# A minibinder against Campylobacter 2-isopropylmalate synthase

Target, 2-isopropylmalate synthase from Campylobacter sp. (possibly a single domain): MYKSSLERLKEISQKISAIFEICGDDIDASLSDEMIIQPAIMMHFISIYELFRGIQEQNDIEALSLFSKEETQTLYRIRNIALYEYEKIDFSMIKIAIESHLPKIRQNILMLN

Starting binder, 63 residues: RKKKITKKKKKAPKSNAKEAFLFFVKELRKRDAESDSEGSDSEEEEIEELLDEALELIRLFLR

Predicted starting complex, target first:
Amino acid sequence: MYKSSLERLKEISQKISAIFEICGDDIDASLSDEMIIQPAIMMHFISIYELFRGIQEQNDIEALSLFSKEETQTLYRIRNIALYEYEKIDFSMIKIAIESHLPKIRQNILMLN
Amino acid sequence: RKKKITKKKKKAPKSNAKEAFLFFVKELRKRDAESDSEGSDSEEEEIEELLDEALELIRLFLR
């Protein structure tokens, strides 16, 4: 019944790709769209973090090693902002995650062969 | 009893992605508080499924 860590990693990669597709060429414009695009991006971040938490619950050290401490801390912080502080979104942190952290995480997942 | 969202009542109609997002966030906050007291793999999968449901709904507004 339980998803594997590998399955969760694939879903994380797919959701990262979805964020890139949603943002397109202009991350700043995307984050400024409070009614449609911003909520979509933030919900994807929440989903990504929960998948990561599932990997933690399985204590899969190899899968966890694909994420740096900075990356996991940023994902956790973004998830909490989305859940509890949505009216105070810090675009600079979200933009850094999209431009730097998510691509590295996705690349690490895709190189698992 | 003749409501449209009667038997399912899992999702409320939403007119934009922000409203759908806030609806699901309210449920996620509630589950977040409960999961601290239980800690189960099946609970985590339920949260992941709820989030996938939310993403499917929100994606309809992107079109």

The site is mostly helical. Target Pro39, Met42, Met43, Ile46 and Leu83 form a nonpolar surface, bordered by charged residues such as Arg8, Lys15, Glu50 and Arg79. The binder lays two helices across it, helix 1 running from target Met35 toward Tyr84, and helix 2 from target Tyr2 toward Ala40.

Every structure and binding outcome here comes from computation, not experiment. Mutations are always in the binder, and each variant is built on and compared with the reference, the best design so far.

## Along the two helices

Is the R29F, I47T variant predicted to enhance binding?

Result: No, it greatly reduces predicted binding. In the reference, Arg29 hydrogen-bonds to the backbone of target Leu83 and rests against Tyr84, while binder Ile47 lies against target Glu50. The variant cannot be placed reliably. Phenylalanine's side chain cannot make that bond and threonine is less suited to a helix, so either may contribute.

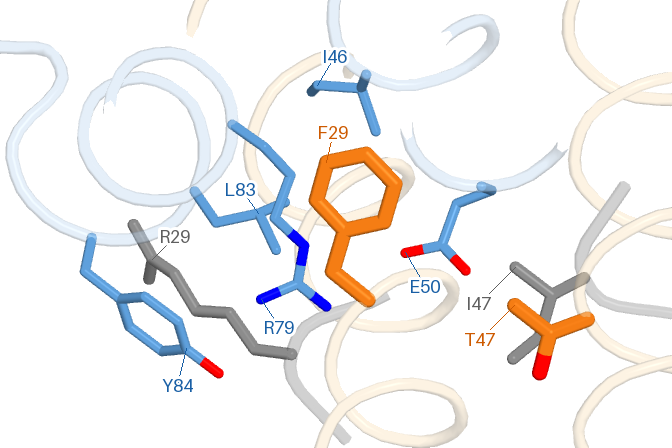
R29F and I47T laid onto the earlier pose near target Glu50, Leu83 and Tyr84, with old side chains gray, new ones orange and target residues blue. Each close-up shows one of several predicted models, with close polar atoms joined by dashes; the text counts only contacts that most of the models share.

Would F24H with L28P help or hurt the modelled interaction?

Result: Hurt, badly, and the predicted pose becomes uncertain. Leu28 normally meets target Leu83, whereas binder Phe24 only grazes target Met43. Proline lacks the backbone NH that a helix relies on, making it a plausible culprit, though it is not tested alone.

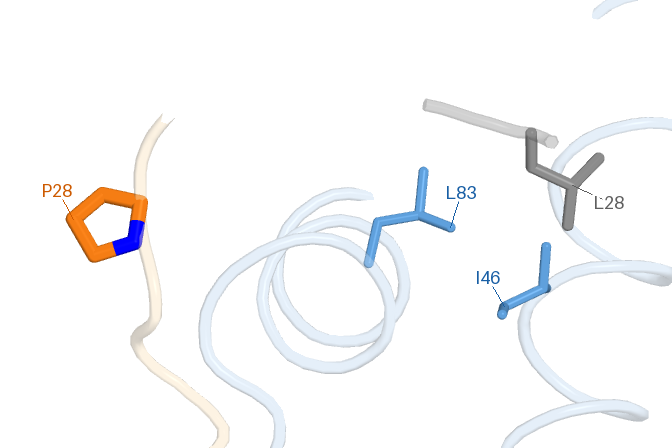
L28P overlaid on the earlier pose, with target Ile46 and Leu83.

Would the V25A, D32K variant be expected to bind better or worse than the reference?

Result: Far worse, by prediction. Ala25 scarcely reaches target Leu83, which valine covers. Binder Asp32 has a salt bridge to target Arg79 and a hydrogen bond to Tyr84; lysine instead pairs with target Glu50 and brings its positive charge close to Arg79. The new bridge apparently cannot offset the combined costs.

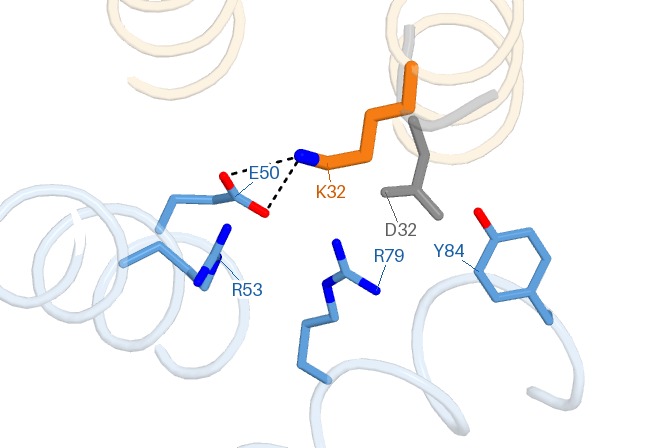
D32K with target Glu50, Arg79 and Tyr84.

What happens to predicted affinity when E44R and L55F are introduced?

Result: Predicted affinity falls sharply. Arg44 replaces a like-charge approach to target Glu50 with salt bridges to Glu50 and Glu57, although it sits near positive Arg53. Binder Leu55 touches target Lys15, Met43 and His44, but phenylalanine keeps only His44. The bridge from binder Asp52 to target Lys15 also goes, so the losses may outweigh the new pairing.

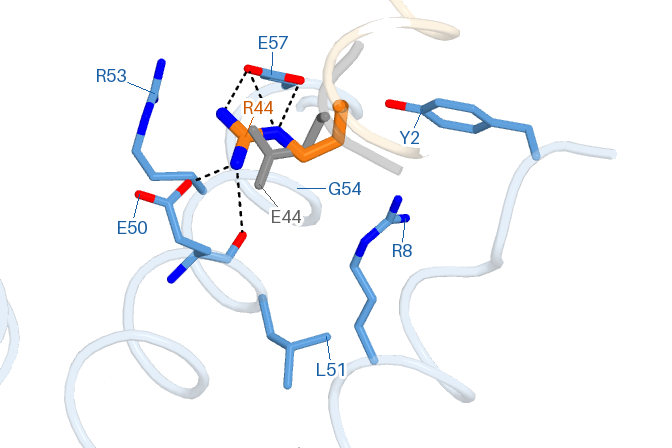
E44R among target Glu50, Arg53 and Glu57.

Do L28W and D32L weaken the computed interaction?

Result: Yes, they are predicted to weaken it greatly, leaving no dependable pose. Leucine cannot reproduce the polar bonds from Asp32 to target Arg79 and Tyr84, and tryptophan may be too bulky where binder Leu28 meets target Leu83.

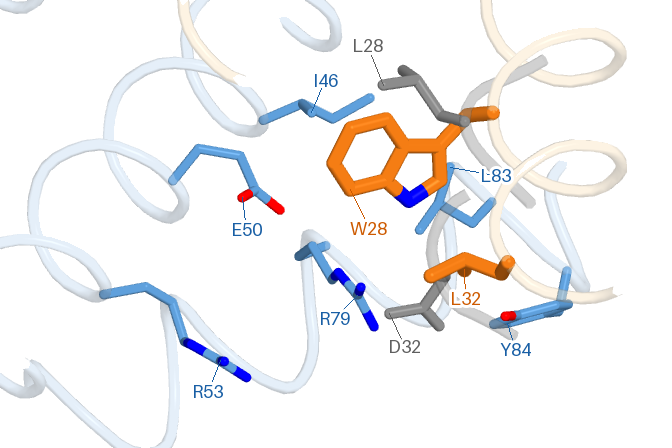
L28W and D32L near target Arg79, Leu83 and Tyr84.

Is predicted binding better after V25Y and E48Q, or not?

Result: Not. It is computed to be much worse, with the binder's placement unclear. Glutamine removes the charge that Glu48 offers target Lys3 and Arg8, while tyrosine may crowd the spot where binder Val25 meets target Leu83.

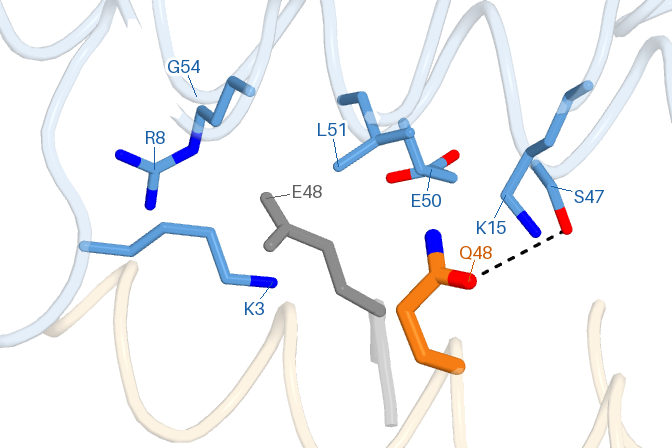
E48Q with target Lys3, Arg8 and Leu51.

Does the A17P, R59K variant enhance modelled binding?

Result: No, predicted binding drops steeply. Pro17 still touches target Ile36 but loses alanine's backbone hydrogen bond to Met35, probably because proline has no NH to donate. On helix 2, Lys59 fails to keep arginine's hydrogen bond to target His44.

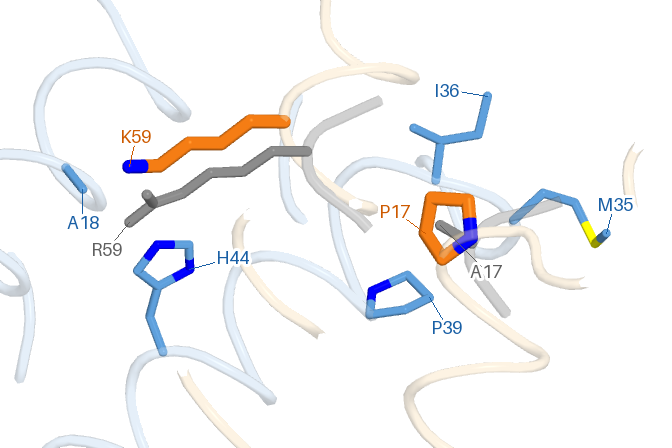
A17P and R59K with target Met35, Ile36 and His44.

Would D32S with D52N help or hurt the predicted interaction?

Result: Hurt, severely, and modelling finds no convincing pose. Both mutations remove a salt-bridging acid: Asp32 pairs with target Arg79, and Asp52 with target Lys15. Any relief of repulsion between binder Asp52 and target Glu11 seems insufficient to compensate.

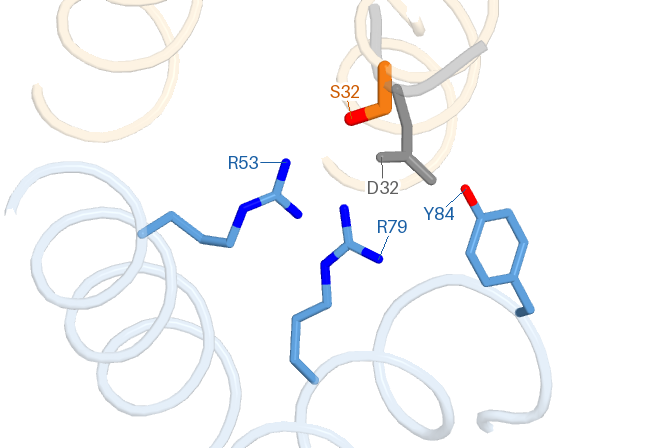
D32S beside target Arg53, Arg79 and Tyr84.

Is the K18I, L55F variant expected to bind better or worse than the reference?

Result: Much worse, as modelled. In the reference, Lys18 lies along target Met35 and Pro39 and bonds to Met35 backbone to backbone. Branched isoleucine might disturb that fit, and a rigid ring might not suit binder Leu55's place by target Met43, but the pose is too uncertain to tell.

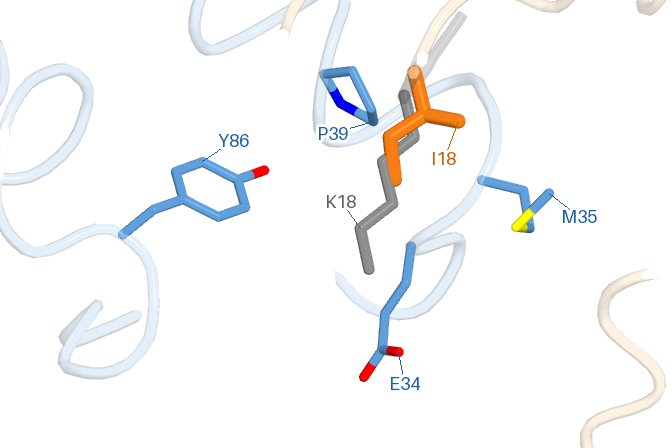
K18I near target Glu34, Met35 and Pro39.

## Helix 2 and the nonpolar centre

What happens to computed affinity with E45L and L51I?

Result: Predicted affinity rises, and this variant becomes the reference. Leu45 gives up glutamate's hydrogen bond to the backbone of target Lys3 and nestles against Met1, Tyr2 and Lys3. Binder Ile51 keeps leucine's contacts with target Ile46, Ser47 and Glu50 and adds Met43. Broader nonpolar contact could explain the gain, but neither mutation can be credited alone.

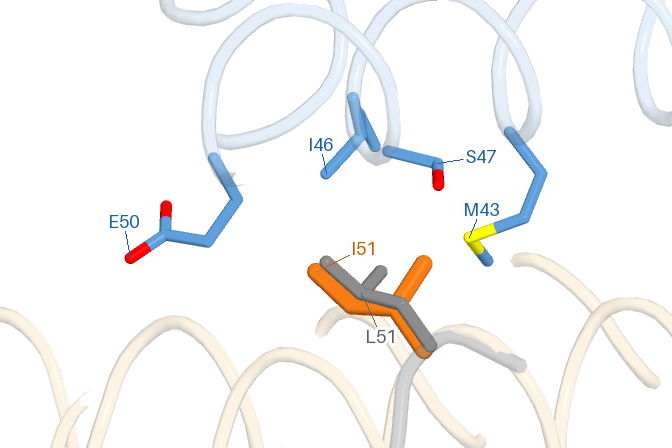
L51I with target Met43, Ile46, Ser47 and Glu50.

Do K18D and E48D weaken the modelled interaction?

Result: Yes, the predicted loss is large, and no clear pose emerges. Asp48 keeps the charge but may be too short to reach target Lys3 and Arg8. Binder Asp18 reverses a charge and removes the long chain that lies against target Met35 and Pro39.

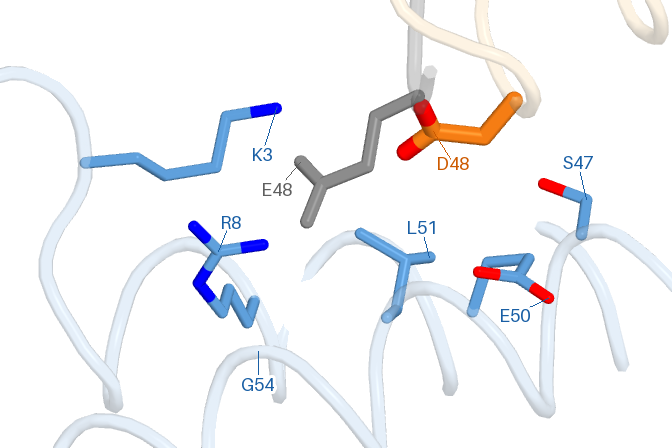
E48D near target Lys3, Arg8 and Leu51.

Is computed binding better after I51Y and L55F, or not?

Result: Not. It is predicted to be far worse. Ile51 and Leu55 sit a helical turn apart, both against target Met43. Aromatic rings may overfill this space, though there is no trustworthy pose to confirm it.

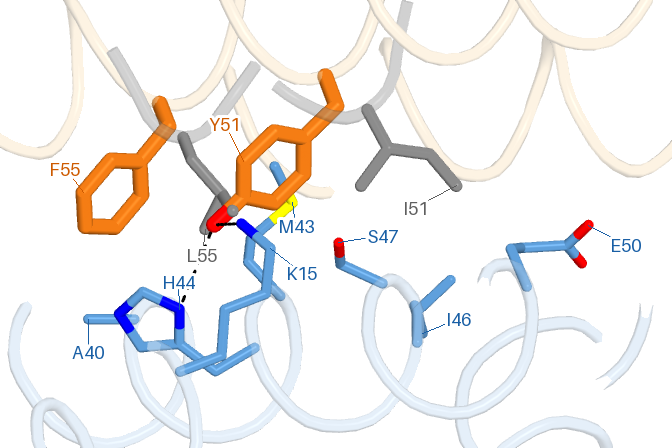
I51Y and L55F with target Met43, His44 and Ser47.

Is the E48V, L55N variant expected to enhance binding?

Result: No, it strongly reduces predicted binding and leaves the pose in doubt. Valine cannot form Glu48's salt bridges with target Lys3 and Arg8, and polar asparagine is probably a poor substitute for leucine against target Met43.

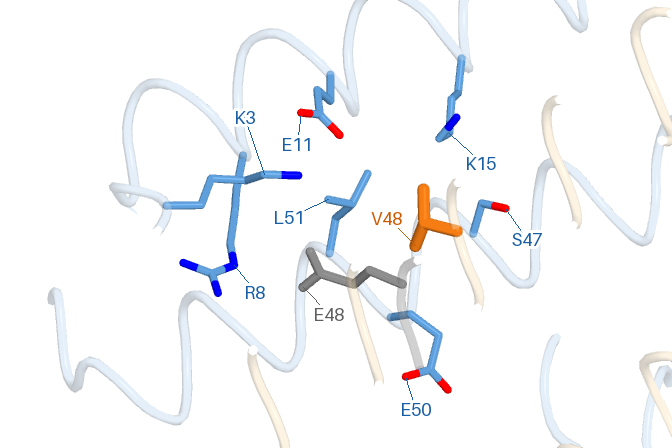
E48V beside target Lys3, Arg8 and Leu51.

Would F21M with L55E help or hurt the computed interaction?

Result: Hurt, by a wide predicted margin. On helix 1, Phe21 fits among target Pro39, Met42, Met43, Ile46, Ala82 and Tyr86; methionine no longer reaches Ile46 or Ala82. Binder Glu55 gains a salt bridge to target Lys15 but leaves Met43 and His44. Thinner packing at the centre is a likely cause.

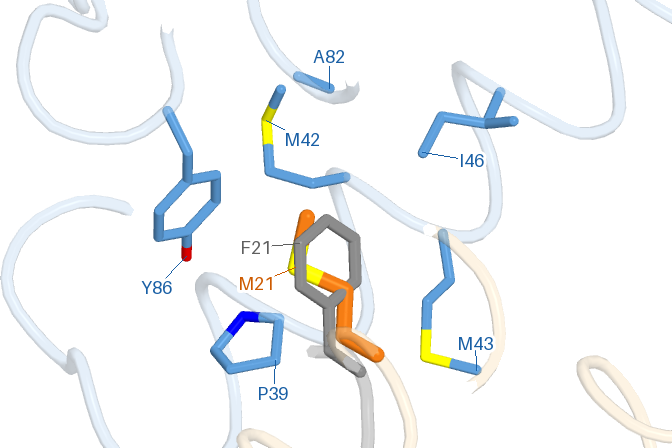
F21M among target Pro39, Met42, Met43, Ile46, Ala82 and Tyr86.

## The rim of the interface and beyond

Would the D41E, E44Q variant be predicted to bind better or worse than the reference?

Result: Better, by prediction, and both mutations join the reference. Asp41 only brushes target Gln58, whereas the longer glutamate meets target Tyr2, hydrogen-bonds to the Lys3 backbone and forms a salt bridge with Arg8. Binder Gln44 replaces a like-charge encounter with target Glu50 by hydrogen bonds to its side chain and backbone. Added reach and reduced repulsion may both matter.

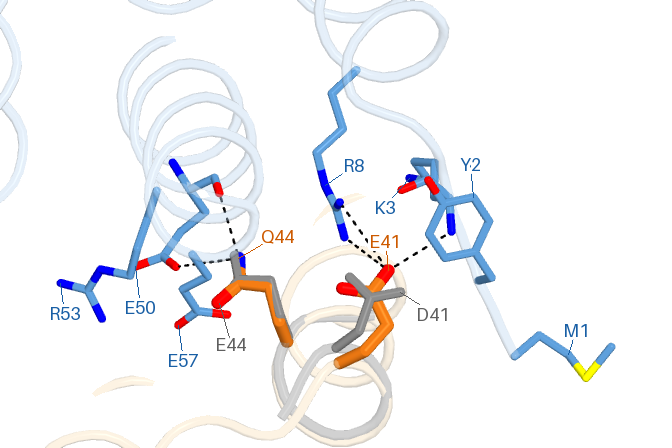
D41E and E44Q with target Tyr2, Lys3, Arg8 and Glu50.

What happens to modelled affinity when K9V and K14G are introduced?

Result: Predicted affinity holds steady, and the reference stays. Both positions lie in a binder loop with no lasting target contact before or after, which probably explains the indifference.

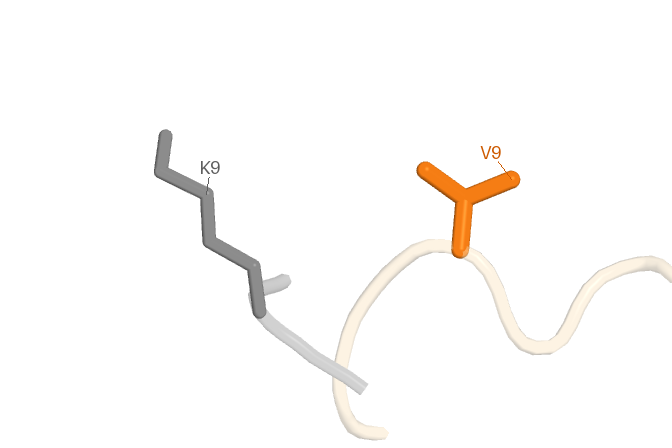
K9V with the old binder laid onto the new pose and no target residue near enough to draw.

Do A17F and R29Q weaken the predicted interaction?

Result: Yes, it is computed to be far weaker. Phe17 reaches target Ala40 but loses the backbone hydrogen bond to Met35, and binder Lys18, Phe21 and Leu62 each shed some packing. Binder Gln29 preserves arginine's contacts with target Leu83 and Tyr84. This suggests crowding at position 17, without ruling out a cost from R29Q.

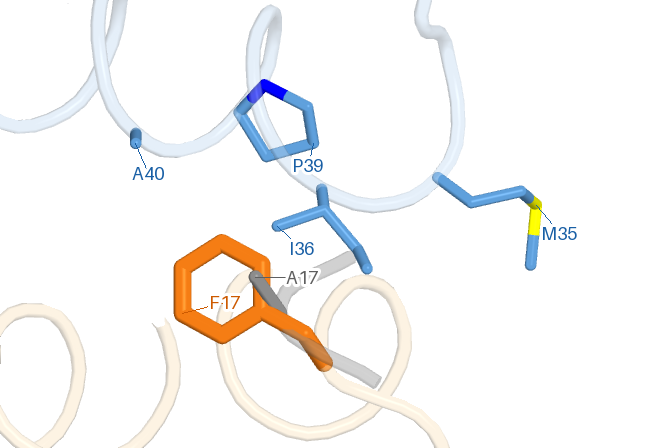
A17F with target Met35, Ile36, Pro39 and Ala40.

Is modelled binding better after F24I and R31Y, or not?

Result: Not. It is predicted to be worse. Ile24 sits more firmly on target Met43, but binder Ile51 and Ala54 lose touch with that residue, and binder Ala17 loses its backbone bond to target Met35. Position 31 has no stable contact either way. The local gain may come at the expense of the overall fit.

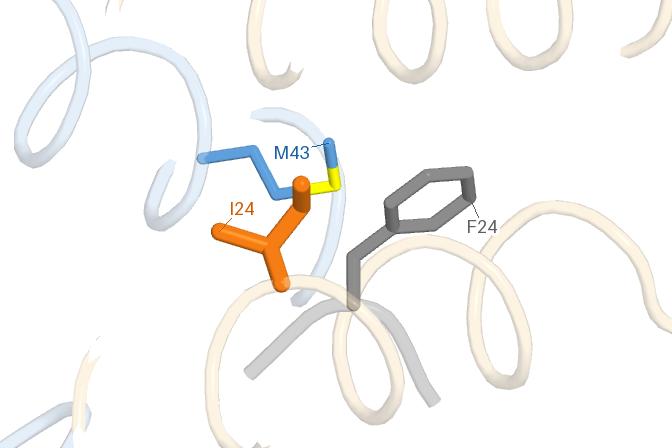
F24I beside target Met43.

Does the S42E, Q44H variant enhance computed binding?

Result: No, predicted binding is essentially unaltered, and neither mutation is kept. Position 42 makes no persistent contact in the reference or the variant. His44 loses glutamine's hydrogen bonds to target Glu50 but lies against Arg53, Gly54 and Glu57, suggesting that those bonds are replaceable.

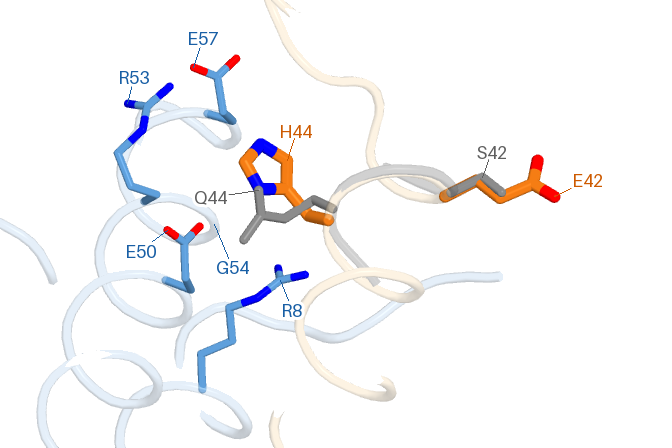
Q44H and S42E with target Arg8, Glu50, Arg53 and Glu57.

## The whole interface

The best design carries D41E, E44Q, E45L and L51I. It is predicted to bind better than the starting binder, and its interface is modelled with confidence.

Final binder: RKKKITKKKKKAPKSNAKEAFLFFVKELRKRDAESDSEGSESEQLEIEELIDEALELIRLFLR

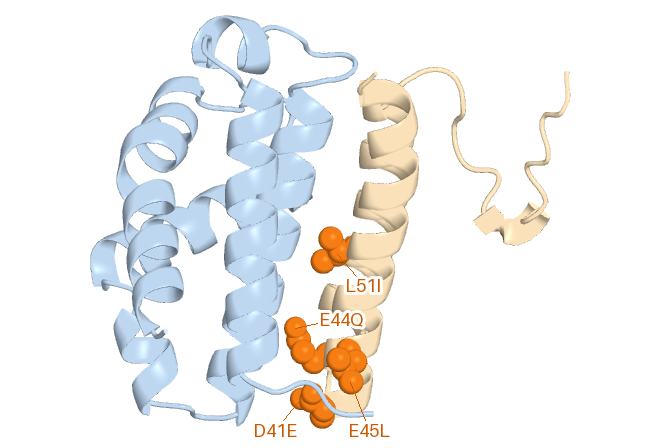
The final complex, with the target pale blue, the binder pale orange and side chains that differ from the start as orange spheres.

At the centre, the predictions favor a closely fitted nonpolar face around target Met43: aromatic Phe21 and aliphatic Ile51 and Leu55 on the binder, with its Val25 and Leu28 covering target Leu83. They also favor a small residue at binder position 17 that preserves the backbone bond to target Met35.

At the rim, they favor acids that reach the target's basic residues: binder Asp32 to target Arg79, Glu41 to Arg8, Glu48 to Lys3 and Arg8, and Asp52 to Lys15. Binder Leu45 suits the start of the target chain, and glutamine or histidine at position 44 suits the area near target Glu50 and Glu57.

The predictions argue against proline in helix 1, removing those acids, adding aromatic bulk at positions 17, 25, 28, 51 or 55, and trading central packing for a salt bridge. Because the mutations all come in pairs, each preference at a single position remains an inference.